# Side-chain swaps in a nanobody against a DUF4296 domain-containing protein

Target, a DUF4296 domain-containing protein: MVQRLAVLGLAVLIIAGCKKQEQTKFTPPPDGKVTKELADKYIKAAKALELAIVRHQTYIRDFMRRFKIDSLSQLQDTAFIREHPEVMDAWQRLQRRWKEAEQDAYRRAGLTEDAFNWIGMALTDTINADIREYVQKALTAE

Starting nanobody: QVQLQESGGGLVQAGGSLRLSCAASGNFSLLYFMGWYRQAPGKEREFVAAIKLFGSTFYADSVKGRFTISRDNAKNTVYLQMNSLKPEDTAVYYCASGPIGYWGQGTQVTVSS

Predicted structure:
Amino acid sequence: MVQRLAVLGLAVLIIAGCKKQEQTKFTPPPDGKVTKELADKYIKAAKALELAIVRHQTYIRDFMRRFKIDSLSQLQDTAFIREHPEVMDAWQRLQRRWKEAEQDAYRRAGLTEDAFNWIGMALTDTINADIREYVQKALTAE
Amino acid sequence: QVQLQESGGGLVQAGGSLRLSCAASGNFSLLYFMGWYRQAPGKEREFVAAIKLFGSTFYADSVKGRFTISRDNAKNTVYLQMNSLKPEDTAVYYCASGPIGYWGQGTQVTVSS
């Protein structure tokens, strides 16, 4: 079962050990519609995530080169993990760094993670076709 | 812009397994949030599973414990491993990309009893 892979489990353990977040929780609109306000926040978060992704991919590439890893799937091999604790420590630090960057992107856009996730899924619903087109144009207008 | 191509569907007996693939091309910012949806005949499209670029996964309650979503970022490919398949899983399965909502053409999964 890959839902609780060592990678995901390690990231969850690190984040769960911090402190309780007391911010306002996101409640999805009852009609399932993505408002323009939510769409604008989603666009801002998505653009911030793009920059964070490009930066993080260079960190992963450097990590793989430094430790001579051909595929990240090696980090799911229990024998490899046992024999190379220094690689797993470095990987855990990268995962924490990414989680922090991801959360920062949501926060700066005025969204919770739950809101970002809900909007992304809701935009695929036909009820949101018009606002989806608005978001698509904003994110591909280059 | 973003091209999504599903594969791996087919006919399988109940209790069996299938692995769906979604090969994606395009800008990584357009592929940050990828997922699978399904649509059975006469029903609305429903969410199955999603994965973020760096690993967080989400599942519909009906598939938790049986389906596993994963991705290979080097290949821009997302996978859905479907175990313990039931006739109720019969549907066309669509790969989708967020934040923009691109869709593939779909791949048929048929689970016979």

The target site is helical, with nonpolar residues such as I53, W98, M121 and L139 among polar and acidic ones such as E102, E113, N117 and Q136. Numbering is sequential along each chain, not by an antibody scheme.

All structures and binding effects here are computed rather than measured. Each design modifies the baseline, the best sequence so far, and every swap is in the binder.

## Design 1: P99→K

What happens when lysine replaces this CDR3 proline?

Result: Predicted affinity falls, so P99 stays. Proline rests against target Y42, A46 and L139, whereas the lysine variant cannot be placed reliably. A charge probably suits this largely nonpolar patch poorly.

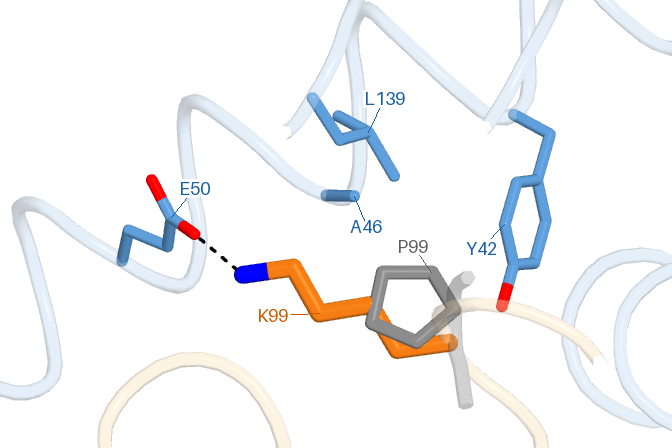
P99→K near target Y42, A46 and L139, with the old side chain gray, the new one orange and target residues blue. Each close-up shows one of several predicted models, with close polar atoms joined by dashes; some don't hold up in repeat predictions, and the text doesn't count them.

## Design 2: I100→V

Does removing one carbon from this CDR3 side chain matter?

Result: The modelled interaction gets stronger, and V100 joins the baseline. Valine keeps isoleucine's packing and backbone hydrogen bond with target Q136 and adds contact with L139 and T140. The smaller branched group may settle more easily against this helix.

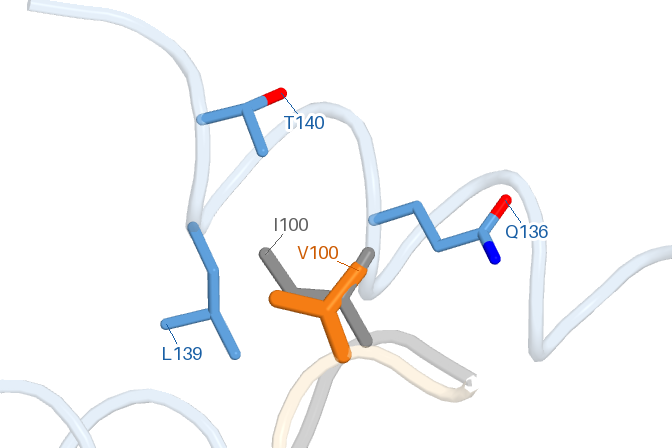
I100→V beside target Q136, L139 and T140.

## Design 3: Y32→N

How does asparagine compare with tyrosine in CDR1?

Result: Predicted binding is reduced, and Y32 remains. Tyrosine lies against target L49, I53, W98 and F116 and hydrogen-bonds to E102. Asparagine retains only I53, apparently too short and polar to cover the same surface.

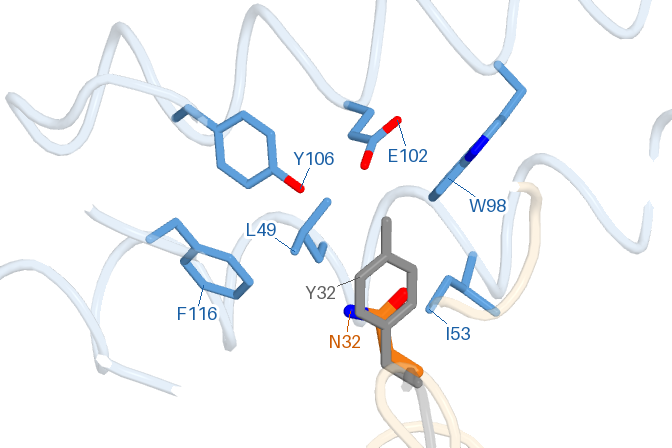
Y32→N among target L49, I53, W98, E102 and F116.

## Design 4: F58→W

What does a larger aromatic group do at this CDR2 position?

Result: Predicted affinity rises, so W58 is carried forward. Phenylalanine only grazes target E113 and N117, while tryptophan sits against N117 and M121. Its broader ring system probably closes a gap.

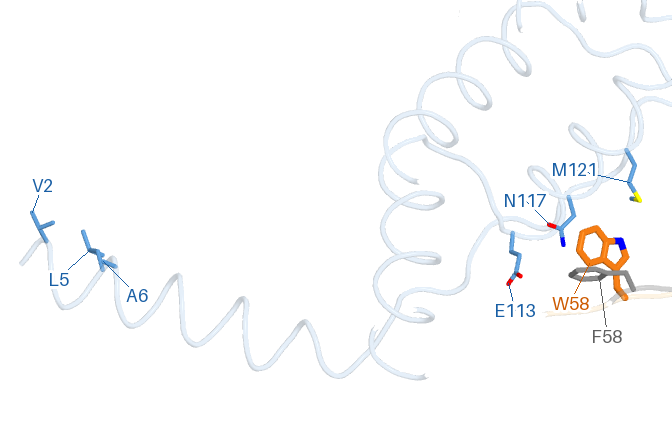
F58→W with target E113, N117 and M121.

## Design 5: F28→L/F33→Y/F54→S

What follows from replacing three phenylalanines across CDR1 and CDR2?

Result: The design comes out far behind in the prediction and is dropped. In the baseline, F28 meets target I53 and Q57, F33 meets target F116 and G120, and F54 meets target I53, H56, I60 and W98. The variant has no dependable binding orientation. Lost aromatic packing is a plausible cause, but no single swap can be blamed.

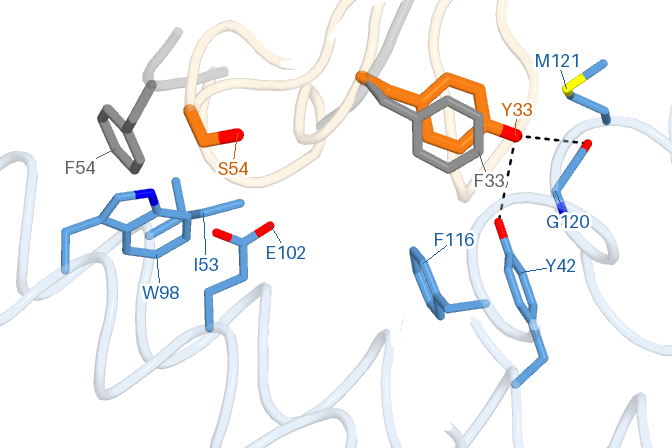
F33→Y/F54→S near target I53, W98, F116 and G120.

## Design 6: G98→T

What if this CDR3 glycine becomes threonine?

Result: The modelled interaction gets much weaker, leaving the baseline as it is. Glycine has no steady target contact, and threonine reaches target T124. However, binder Y37 loses target M121, and binder P99 loses its backbone hydrogen bond to target Y42. Branching close to the backbone may distort the loop.

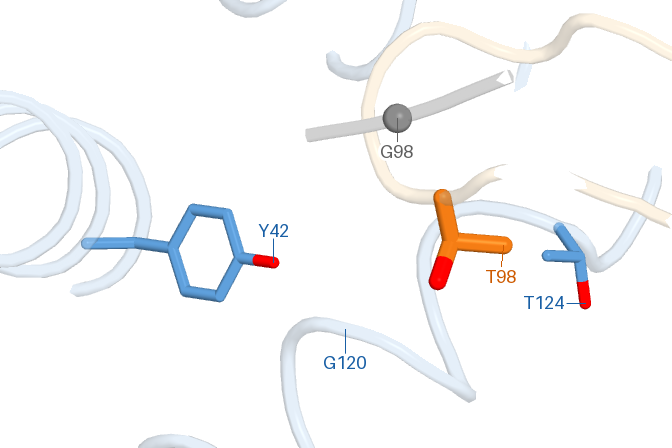
G98→T beside target Y42, G120 and T124.

## Design 7: K52→Y

How does trading a CDR2 charge for an aromatic ring play out?

Result: Predicted affinity falls sharply, and K52 is retained. Lysine forms salt bridges with target E102 and E113 and hydrogen bonds with Y106 and N117. With tyrosine, the complex cannot be modelled with confidence, plausibly because a neutral ring cannot pair with the acids.

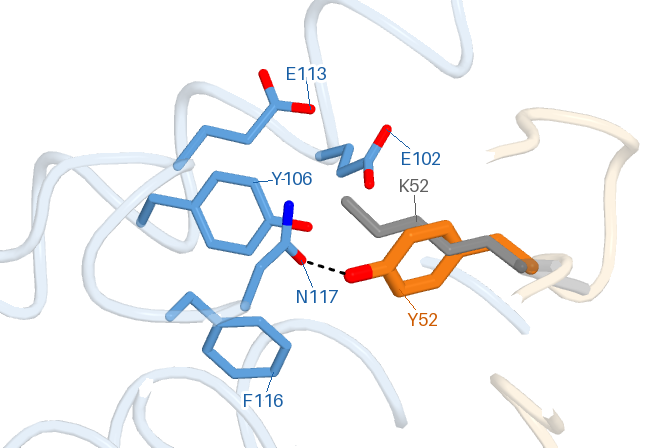
K52→Y amid target E102, Y106, E113 and N117.

## Design 8: S56→R

What is the effect of another positive charge in CDR2?

Result: Predicted binding is greatly reduced, so S56 stays. Serine merely brushes target K99 and E102. Arginine gains a salt bridge to target E113 but approaches the positive K99. The nanobody shifts, separating its F33 from target F116 and G120, and its W58 from target N117. Repulsion and bulk may outweigh the new ion pair.

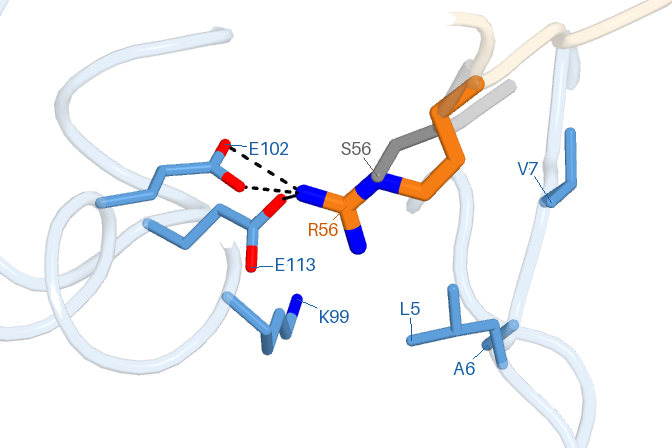
S56→R near target K99, E102 and E113.

## Design 9: Y32→T/P99→I/G101→F

How do one CDR1 swap and two CDR3 swaps fare together?

Result: They come out far behind in the prediction, and none is kept. In the baseline, Y32 covers the nonpolar patch around target I53 and hydrogen-bonds to E102 and Y106. The backbones of binder P99 and G101 hydrogen-bond to target Y42 and Q136, respectively. No trustworthy arrangement emerges for the variant, and the individual effects cannot be separated.

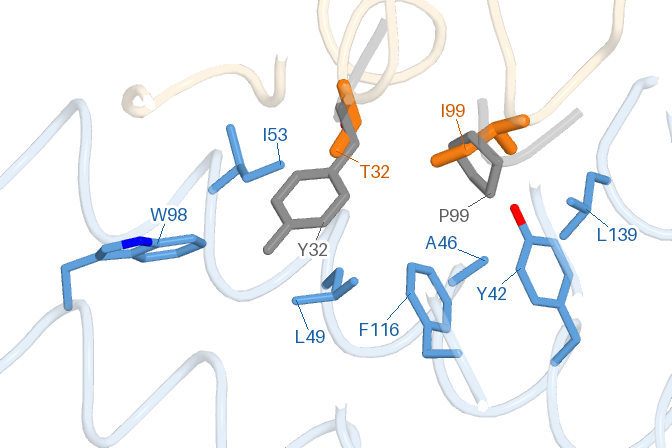
Y32→T/P99→I with target Y42, I53, W98, F116 and L139.

## Design 10: L53→F/G98→L/P99→G

What comes of adding a CDR2 ring while changing two neighbours in CDR3?

Result: Predicted affinity rises substantially, and all three swaps enter the baseline. F53 keeps leucine's contact with target I53 and adds Q57. L98 reaches target M121, where glycine had no steady partner. G99 gives up proline's contacts with target Y42, A46 and L139 for a hydrogen bond between its backbone and that of target G120.

Glycine's flexibility may let the loop approach differently and accommodate leucine next door, although no swap can be credited alone.

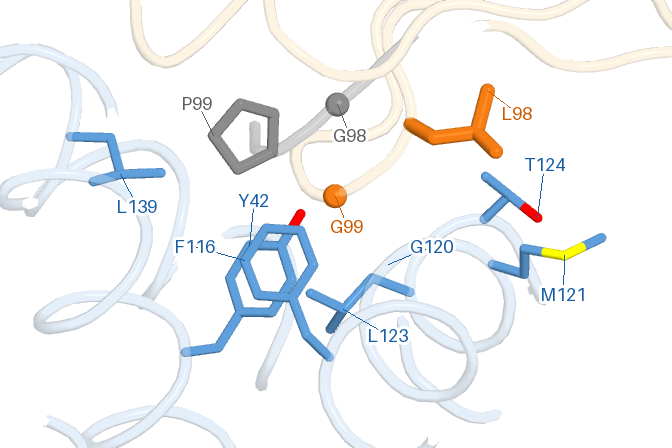
G98→L/P99→G near target Y42, G120, M121 and L139.

## Design 11: F33→P

What does proline do in place of this CDR1 phenylalanine?

Result: Predicted binding is improved, making this the baseline. Phenylalanine contacts target N117, G120 and M121, whereas proline only skims F116, so its own contacts do not explain the gain.

Other binder residues rearrange. L31 gains target E50, W58 gains target M121, and Y32 leaves target L49 and I53 for L139, while S29 loses a hydrogen bond to target E50. Proline may act by reshaping CDR1.

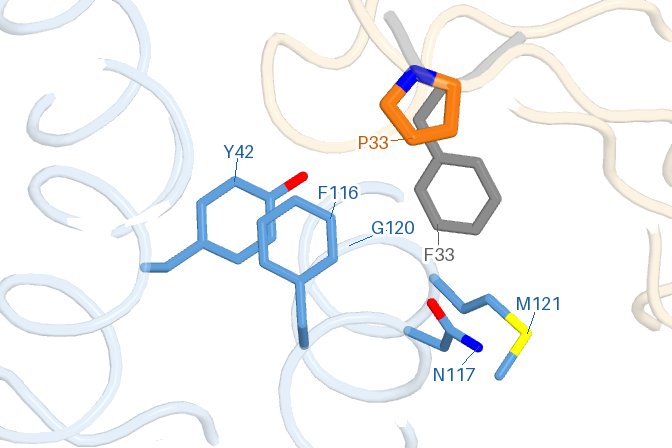
F33→P beside target F116, N117, G120 and M121.

## Design 12: T57→P/W58→F/V100→I

What if a CDR2 proline accompanies a return to the starting residues at 58 and 100?

Result: The modelled interaction gets weaker, and the baseline stands. The contacts offer no explanation. Before and after, position 57 has no steady partner, 58 meets target N117 and M121, and 100 meets target Q136 and L139. The outcome agrees with designs 2 and 4, though proline could also contribute.

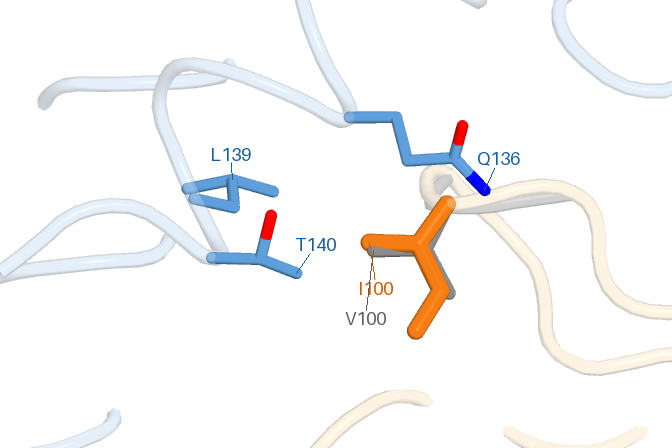
V100→I with target Q136, L139 and T140.

## Design 13: V100→N

How does a polar side chain of similar size perform at this CDR3 position?

Result: Asparagine comes out behind in the prediction, so V100 remains. The backbone hydrogen bond to target Q136 survives, but contact with L139 disappears, and binder Y102 loses target Q136. An amide is probably a poorer partner than valine for the target's leucine.

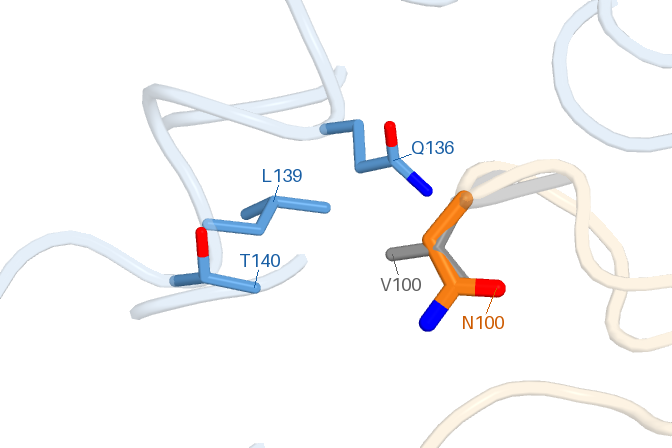
V100→N near target Q136, L139 and T140.

## Design 14: K52→N

What happens with a small, neutral hydrogen-bonding residue in place of the CDR2 lysine?

Result: Predicted binding is severely reduced, and K52 is kept. Lysine engages target E102, E113, Y106 and N117, while the asparagine variant's placement is uncertain. Together with design 7, this suggests that hydrogen-bonding ability cannot substitute for a positive charge on a long side chain.

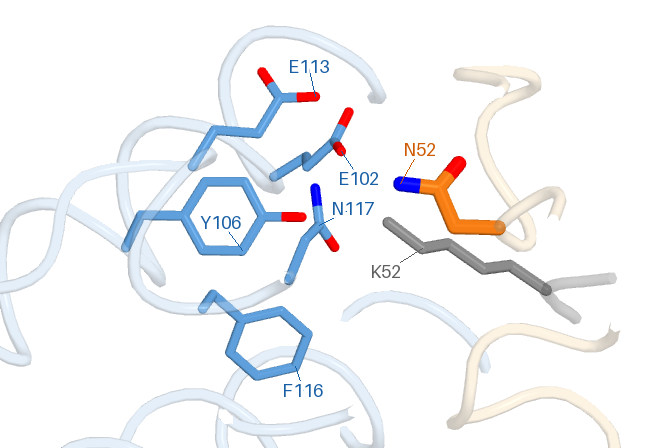
K52→N among target E102, Y106, E113 and N117.

## Design 15: F54→V

How does a smaller nonpolar residue compare with this CDR2 ring?

Result: Predicted affinity falls, and F54 stays. Phenylalanine spans target I53, H56, Q57, I60 and W98, while valine reaches only H56 and W98. Size and shape appear to matter here, beyond hydrophobicity alone.

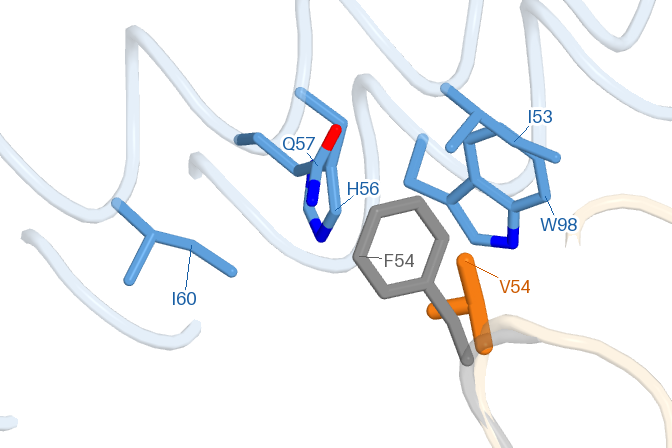
F54→V beside target I53, H56, Q57, I60 and W98.

## The best design

Design 11 is the overall best. It carries F33→P/L53→F/F58→W/G98→L/P99→G/I100→V and comes out far ahead of the start in the prediction, with a confidently modelled interface.

Final nanobody: QVQLQESGGGLVQAGGSLRLSCAASGNFSLLYPMGWYRQAPGKEREFVAAIKFFGSTWYADSVKGRFTISRDNAKNTVYLQMNSLKPEDTAVYYCASLGVGYWGQGTQVTVSS

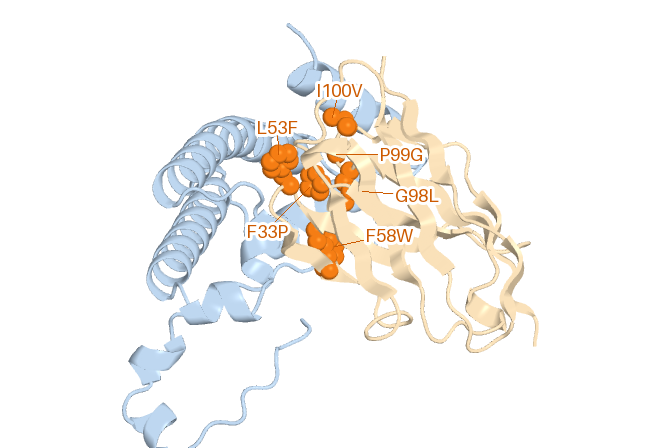
The whole final complex, with the target pale blue, the binder pale orange and side chains that differ from the start as orange spheres.

## What this target wants from a binder

In CDR2, the predictions favor lysine at 52, paired with target E102 and E113, along with large aromatic residues: F54 against target H56, I60 and W98, and W58 against target N117 and M121.

In CDR3, they favor a compact nonpolar residue at 100, touching target L139 while its backbone bonds to Q136. Binder L98 and G99, both meeting target G120, are supported only as a set with F53. In CDR1, proline is preferred to phenylalanine at 33. Tyrosine beats asparagine at 32, though that comparison predates its change of partners. Framework Y37, F47 and W103 cover target M121 and T124 but are untested.

The predictions argue against neutral replacements at binder position 52, a smaller residue at 54, arginine at 56, threonine at 98 beside P99, lysine at 99 and asparagine at 100. An added contact can accompany weaker predicted binding when others are lost, so each swap is best judged across the whole interface.